Researcher: What surface does this minibinder cover on its target, a glycosyltransferase from Thermoprotei?

The target sequence: MVILRGSRVKGDEVALEVLRNVNKKVPIHVVFVGGKSLVRHYSKTIGFDFEYSVFSNVSDEVLAKLYSSSDVFLHTSYAESFGLPPLEAMACGTPVVMTDNKGSRDYAIDGFNALISQPGDVKSLSDNLLKVIQDDKLRERMIENGLETAKKFTWAKTVENFEKALKEIN

The starting binder: EFFRKLFRKGKVKIIARRLINRNGDSFFLAALYFNDKAISAGIIDTDDDDEVLSLLNELKEKIKSLFPGLEIVEVKIVQ

The predicted pose of the binder on its target:
């Protein structure tokens, strides 16, 4: 599963190159979440050699089902303020292959709940994606560890940390 | 100092969404947005929508008290 966001900072072209690299070694079906026009644009400009489905304007219920029914979530942004989609995927029980986008450092741990590459590192992302696709035991461990990570990332702790920061302002 | 400078003006949203994990457990993921960018998030483990709204509004009131220059645009549950 991939979310397309239509910008270089969000890493759409990196994700597509990774998906093509992996599809050369193992047949994949890509689930795109994002505008049909973005998928059409990339299909014409870059070309796809993999099977795919496109979901746009999805409800939150459908989005959660797409996460939980996917073998892996790929997130290739160069930078995020927080990085909600990898945490959402973890919370739904989806293995995550991602970049070190800085914003996700609060919860993402390489080799535990995600496989993490540097932004723009197509080879490392491709190798990591291939590992998750081909190793059922790795996927099972990442599912369990991702669910545990989400469970510990409570709103109560978020509010408490925010309050501590507010006291420092005063 | 950092938060005061960052949050002097801007638009705030506090949004929760219901998620279902692979095991079928239902819960909420709540997020705090500043100028349409998520800056924080956390899980709320309950089935009670009113409890979720109460927790979101609690943070809203704290923000209003401490950062009166911020516009709170939206506090809701989606789905």
């Amino acid at each position: 599963m991939v979310i397309l966001r239509g910008s270089r900072v969000k890493g759409d072209e990196v994700a597509l190159e990774v998906l093509r690299n992996v599809n050369k070694k193992v047949p994949i079906h890509v689930v795109f979440v994002g505008g049909k026009s973005l998928v059409r644009h990339y299909s014409k400009t870059i070309g796809f050699d993999f099977e795919y489905s496109v979901f746009s304007n999805v409800s939150d219920e459908v989005l959660a089902k797409l996460y939980s029914s996917s073998d892996v979530f790929l997130h290739t942004s160069y930078a995020e303020s927080f990085g909600l989609p990898p945490l959402e995927a973890m919370a739904c029980g989806t293995p995550v292959v991602m970049t070190d986008n800085k914003g996700s450092r609060d919860y993402a741990i390489d080799g535990f709940n995600a496989l993490i590459s540097q932004p723009g590192d197509v080879k490392s992302l491709s190798d990591n994606l291939l590992k998750v696709i081909q190793d059922d035991k790795l996927r099972e461990r990442m599912i369990e560890n991702g669910l545990e990570t989400a469970k510990k990332f409570t709103w109560a702790k978020t509010v408490e940390n925010f309050e501590k920061a507010l006291k420092e302002i005063n | 100092e950092f938060f005061r400078k960052l949050f002097r003006k801007g638009k705030v949203k506090i949004i929760a969404r219901r998620l279902i994990n692979r095991n079928g457990d239902s819960f909420f993921l709540a997020a705090l947005y500043f100028n349409d960018k998520a800056i924080s998030a956390g899980i709320i483990d309950t089935d009670d929508d009113d409890e979720v709204l109460s927790l979101l509004n609690e943070l809203k009131e704290k923000i209003k008290s401490l950062f009166p220059g911020l516009e709170i645009v939206e506090v809701k549950i989606v789905q």

Modeller: It covers a largely hydrophobic stretch of helices and loops. Binder strands lie over the target's Phe82, Leu84 and Cys92, while its second helix meets the target's Trp155, Phe162 and Leu166. All structures and outcomes here are model predictions, untested by experiment.

Researcher: The first round changes the binder's second helix with N57K. What does Asn57 touch?

Modeller: Nothing steadily, and the variant ranks level with the parent sequence, our best design so far. Lysine finds no lasting partner either, so the parent stays.

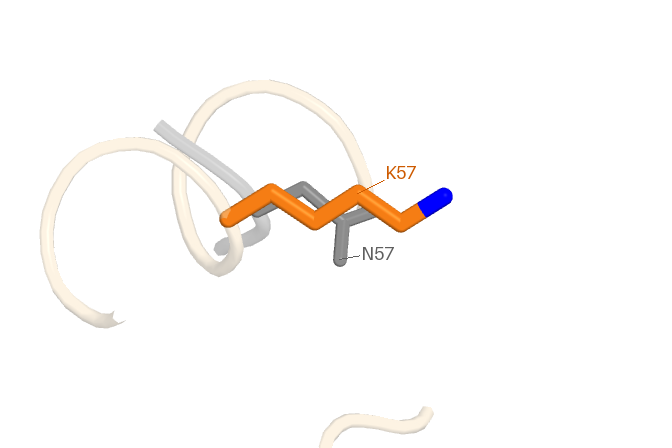
N57K, with no target residue near enough to draw; close-ups show old side chains gray, new ones orange and target residues blue. Only one of the repeated predictions is pictured each time, with dashes for its possible hydrogen bonds; the text follows the consensus of the predictions, so the two can differ.

Researcher: What about R17L, L19D and A41T together?

Modeller: Binder Arg17 forms salt bridges with the target's Asp60 and Glu88, Leu19 rests on target Cys92, and Ala41 meets target Phe82 and Thr158. This ranks far lower and is dropped. No reliable pose emerges. Lost charge pairing, a buried aspartate or crowding could each contribute.

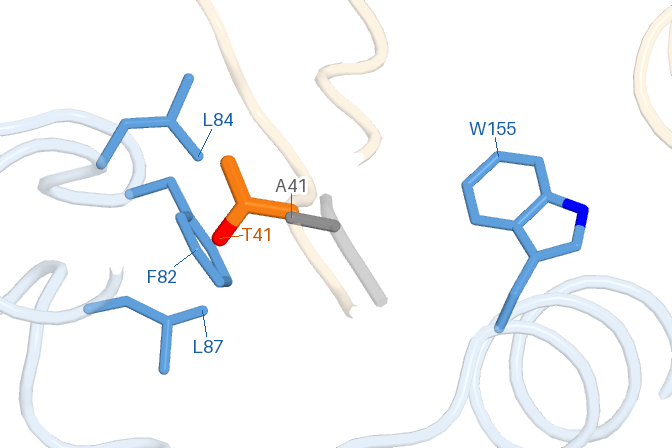
A41T, laid onto the earlier pose, with target Phe82, Leu84, Leu87 and Trp155.

Researcher: And I39V, in the third strand?

Modeller: Ile39 only grazes the target's Phe82. The ranking holds steady, as does the parent. Valine brushes target Ser81 and Phe82, so the missing carbon probably contributes little.

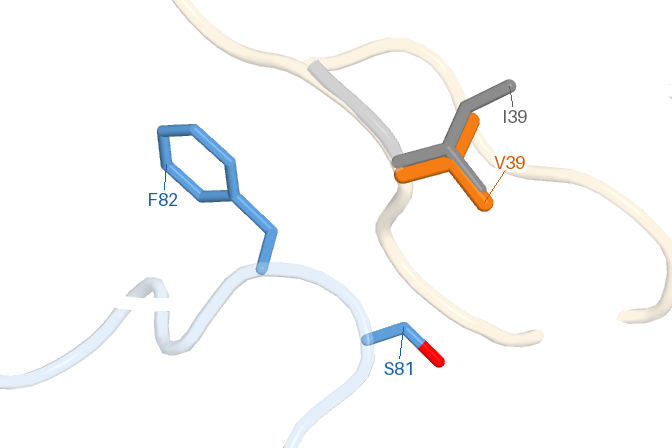
I39V beside target Ser81 and Phe82.

Researcher: How does A30S fare?

Modeller: Ala30, in the second strand, lies against the target's Trp155. The variant ties with the parent and is set aside. Serine keeps that contact, apparently small enough to fit.

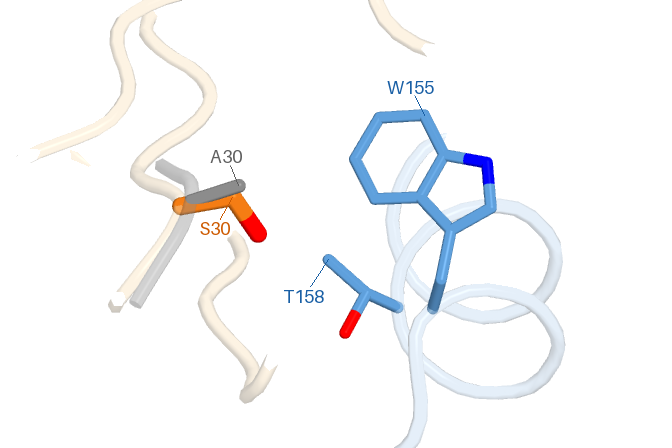
A30S with target Trp155 and Thr158.

Researcher: Then F27I, on the same strand?

Modeller: Phe27 covers the target's Ala91. Neither sequence ranks clearly higher, so the parent remains. Isoleucine hardly reaches Ala91, suggesting that the ring is dispensable.

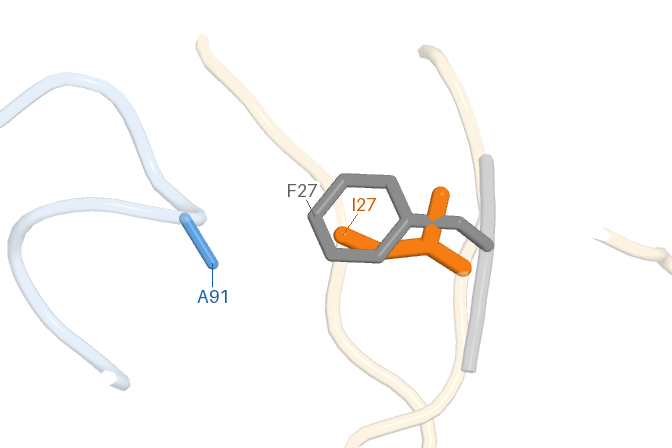
F27I near target Ala91.

Researcher: What happens with F3L, I43Y and L56V?

Modeller: Phe3 touches the target's Ala165 and Ile169, and Leu56 its Trp155. Ile43 sits on target Ala150 and Phe153, with backbone hydrogen bonds to Phe153 and Trp155. The ranking is essentially unmoved, and none is kept. Leu3 retains Ile169, Val56 retains Trp155, and Tyr43 meets Ala150 and target Lys151. The backbone bonds survive, which may explain the tolerance.

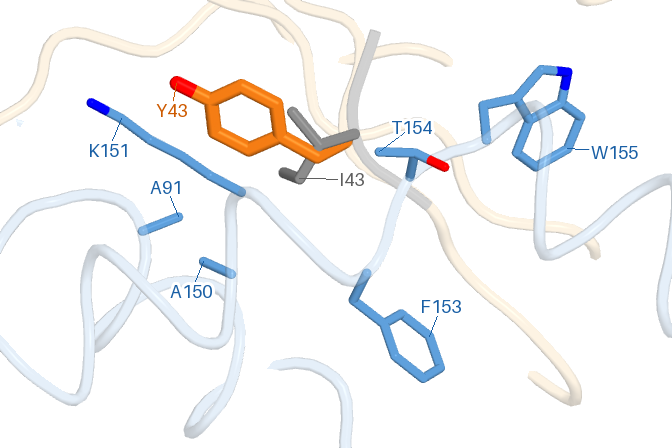
I43Y with target Ala150, Lys151, Phe153 and Trp155.

Researcher: And L66D, in the second helix?

Modeller: Leu66 leans on the target's Leu166. This change ranks higher and enters the parent sequence. Aspartate loses that contact and sits near target Glu163, a like charge, so local chemistry doesn't explain the gain. A slight resettling might: binder Arg8, Val12 and Leu19 gain contacts with target Ile169, Phe162 and Ala64, respectively, though others disappear.

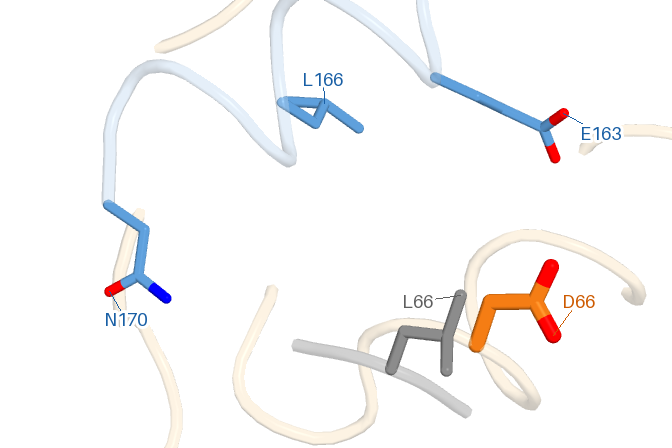
L66D among target Glu163, Leu166 and Asn170.

Researcher: What does L32F do in the second strand?

Modeller: Leu32 nestles among the target's Trp155, Thr158 and Phe162. The variant ranks far lower, so leucine stays. Phenylalanine touches the same residues, but its rigid ring is probably too bulky for the space.

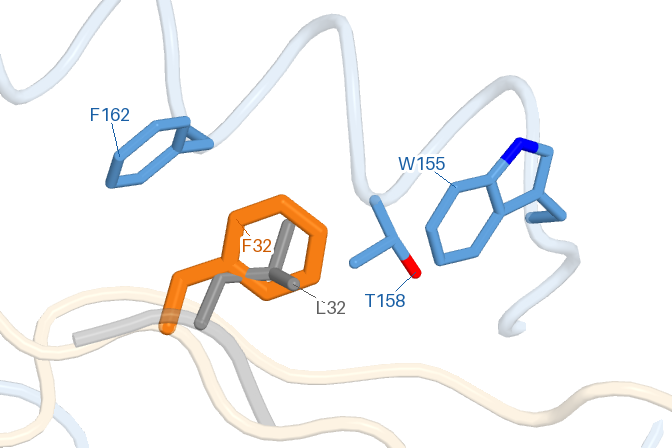
L32F with target Trp155, Thr158 and Phe162.

Researcher: How about R22K, in a binder loop?

Modeller: Arg22 hydrogen-bonds to the target backbone at Ser68, Ser70, Cys92 and Gly93, and touches target Ile143. The result is a tie, leaving arginine in place. Lysine keeps a bond to Gly93 and lies against Ser68, so the fuller network seems unnecessary.

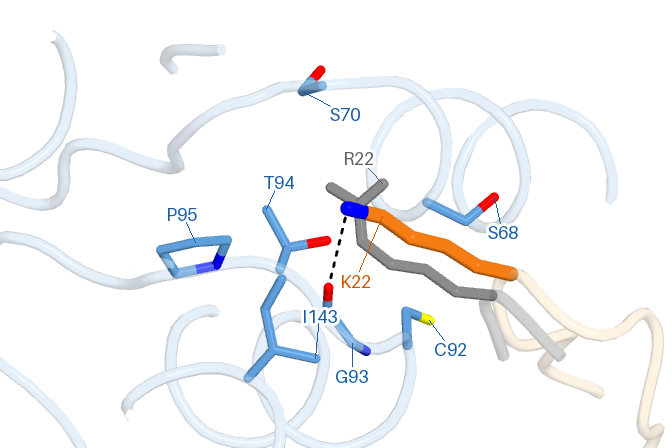
R22K with target Ser68, Ser70, Cys92, Gly93 and Ile143.

Researcher: And I63E, in the second helix?

Modeller: Ile63 presses against the target's Phe162. This one ranks lower and is discarded. Glutamate leaves the ring and lies against target Glu163, likely trading hydrophobic contact for repulsion, with binder Asp66 also nearby.

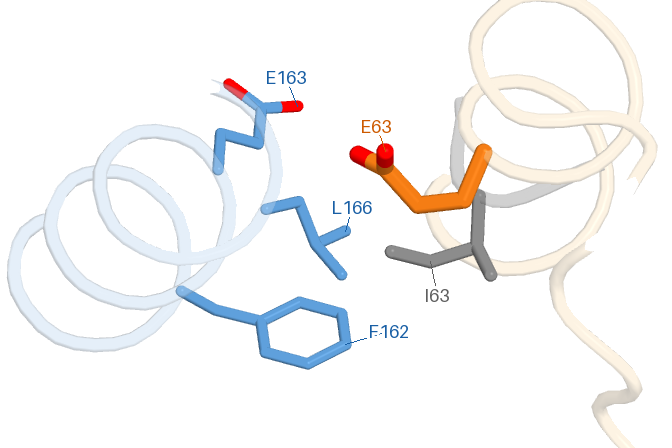
I63E with target Phe162, Glu163 and Leu166.

Researcher: This round combines F34L, A38V and V78K. What is there beforehand?

Modeller: Phe34 contacts the target's Leu166 and Ile169. Ala38 touches target Leu84 and bonds through its backbone to target Ser81, while Val78 skims target Asp60. Together the changes rank higher, and all are carried forward. Leu34 keeps Leu166, Val38 adds target Phe82, and Lys78 still only skims Asp60. Fuller packing by valine is plausible, but no change can be credited alone.

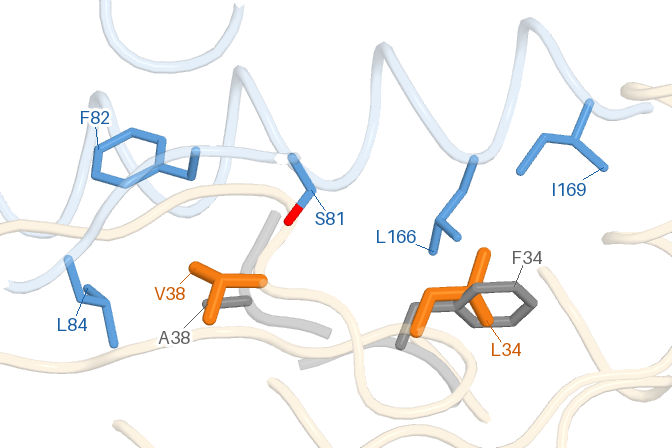
A38V and F34L with target Ser81, Phe82, Leu84, Leu166 and Ile169.

Researcher: What of R17N, L29R and F67I?

Modeller: Arg17 pairs with the target's Asp60 and Glu88, Leu29 rests on Glu88, and Phe67 covers target Leu166 and Lys167. The combination ranks far lower and is abandoned. Asn17 hydrogen-bonds to Asp60, Arg29 forms a salt bridge with Glu88, and Ile67 keeps only Leu166. Binder Val12 and Leu32 lose target Phe162 and Trp155, respectively. Looser packing may outweigh the new polar bonds, though the responsible change is unclear.

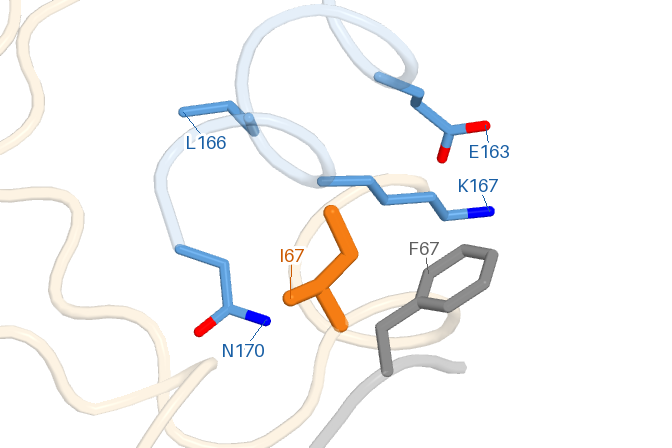
F67I with target Glu163, Leu166, Lys167 and Asn170.

Researcher: And L29M by itself?

Modeller: Leu29's partner is the target's Glu88. The variant ranks higher and becomes the parent sequence. Methionine keeps Glu88 and reaches target Leu84 and Leu87, so its long, flexible chain probably fills this hydrophobic patch better. Binder Lys78 also settles against target Asp60.

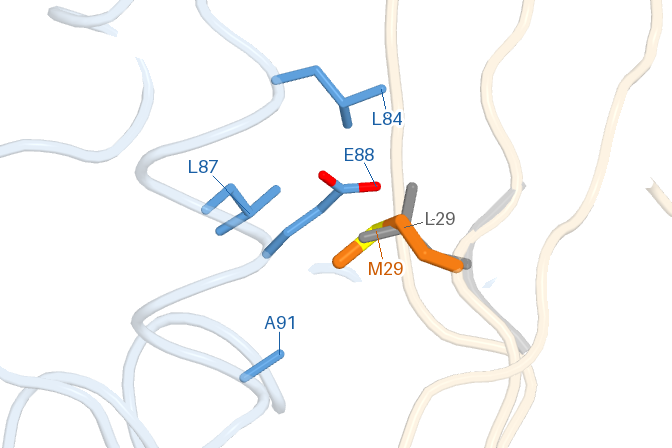
L29M with target Leu84, Leu87, Glu88 and Ala91.

Researcher: How do R8F, Y33H and L70I compare?

Modeller: Arg8 brushes the target's Ile169 and Asn170, Tyr33 grazes its Leu84 and Phe162, and Leu70 contacts its Leu166. They rank alongside the parent, which stays. Phe8 has no stable partner, His33 just reaches Phe162, and Ile70 loosens from Leu166. These contacts seem peripheral.

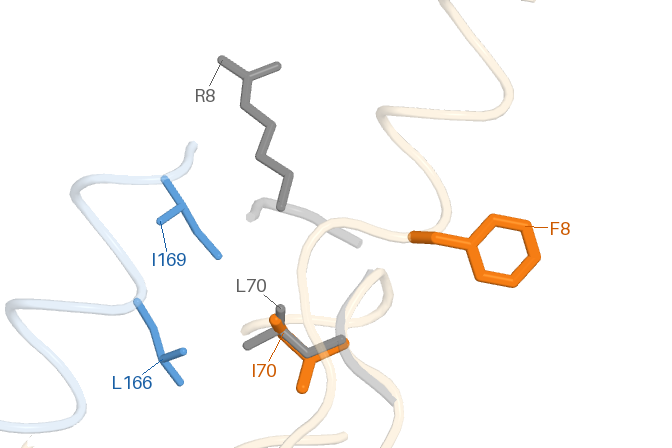
R8F and L70I, with the old binder laid onto the new pose, near target Leu166 and Ile169.

Researcher: What does R22K do on this parent?

Modeller: Arg22 still bonds to the target backbone at Ser68, Ser70, Cys92 and Gly93. Again the ranking barely shifts, and arginine is retained. Lysine bonds to Ser68 and Gly93, so either donor apparently serves.

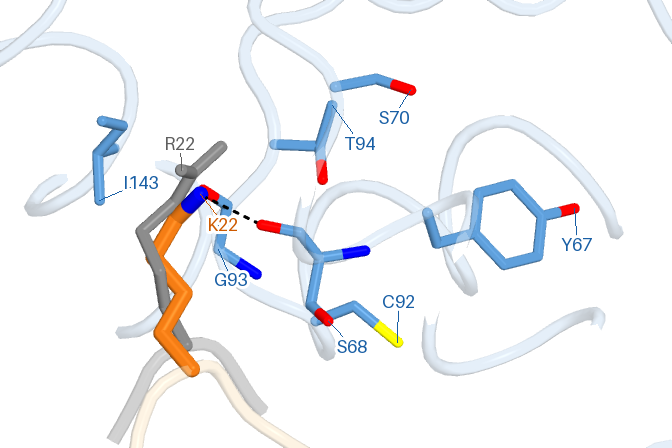
R22K beside target Ser68, Ser70, Cys92 and Gly93.

Researcher: And R17M?

Modeller: Arg17 bridges the target's Asp60 and Glu88. The variant ranks about the same and isn't adopted. Methionine lies on Asp60 and target Leu63, while binder Lys78 forms a salt bridge with Asp60, perhaps compensating. Losing this arginine therefore need not explain the earlier combined drops.

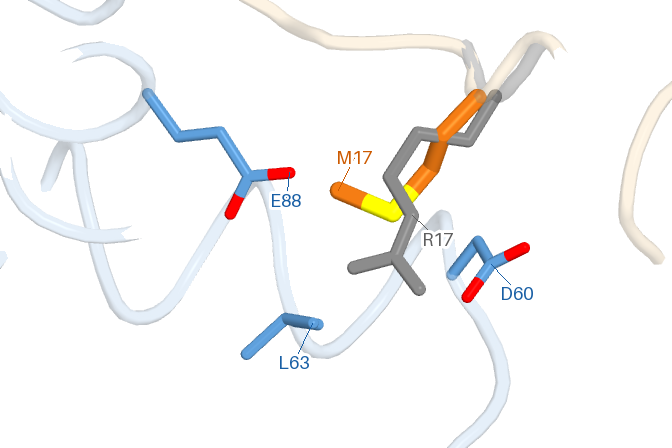
R17M with target Asp60, Leu63 and Glu88.

Researcher: What about F2L, in the first helix?

Modeller: Phe2 has no consistent target contact. The ranking is effectively unchanged, and so is the parent. Leucine makes none either, which probably accounts for the tie.

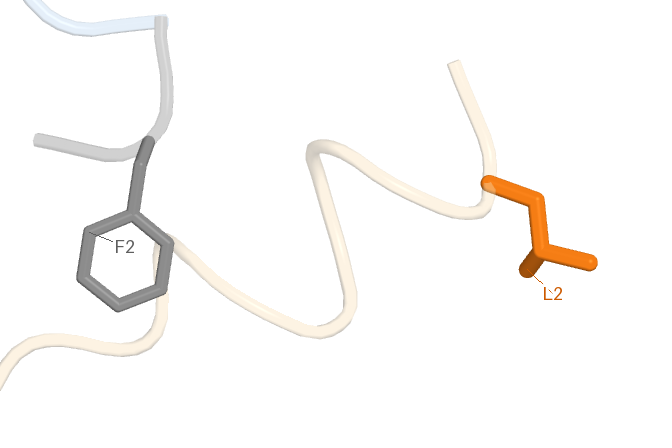
F2L, with the old binder laid onto the new pose and no target residue close enough to draw.

Researcher: Which design comes out best?

Modeller: The one carrying L66D, F34L, A38V, V78K and L29M. It ranks far higher than the start, with a confidently predicted interface.

Its sequence: EFFRKLFRKGKVKIIARRLINRNGDSFFMAALYLNDKVISAGIIDTDDDDEVLSLLNELKEKIKSDFPGLEIVEVKIKQ

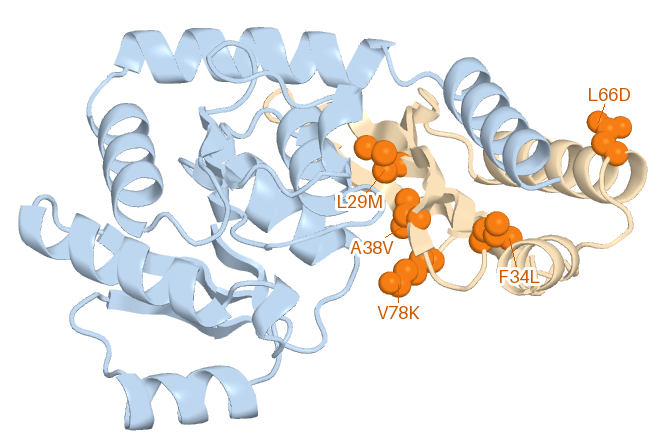
The final complex, target pale blue and binder pale orange, with side chains that differ from the start as orange spheres.

Researcher: So what does this target want from a binder?

Modeller: The predictions favor well-fitted hydrophobic side chains: leucine at binder position 32 among target Trp155, Thr158 and Phe162, isoleucine at 63 on Phe162, and methionine at 29 over target Leu84 and Leu87. Backbone hydrogen bonds from binder positions 38 and 41 to 43 hold the third strand against the target. Binder position 22 accepts arginine or lysine, and 17 takes arginine or, with binder Lys78 present, methionine. Aspartate at 66 is favored for unclear reasons. The changes to avoid are a bulky ring at 32, an acid at 63 beside target Glu163, and the combinations R17L, L19D, A41T and R17N, L29R, F67I, whose individual costs remain unresolved.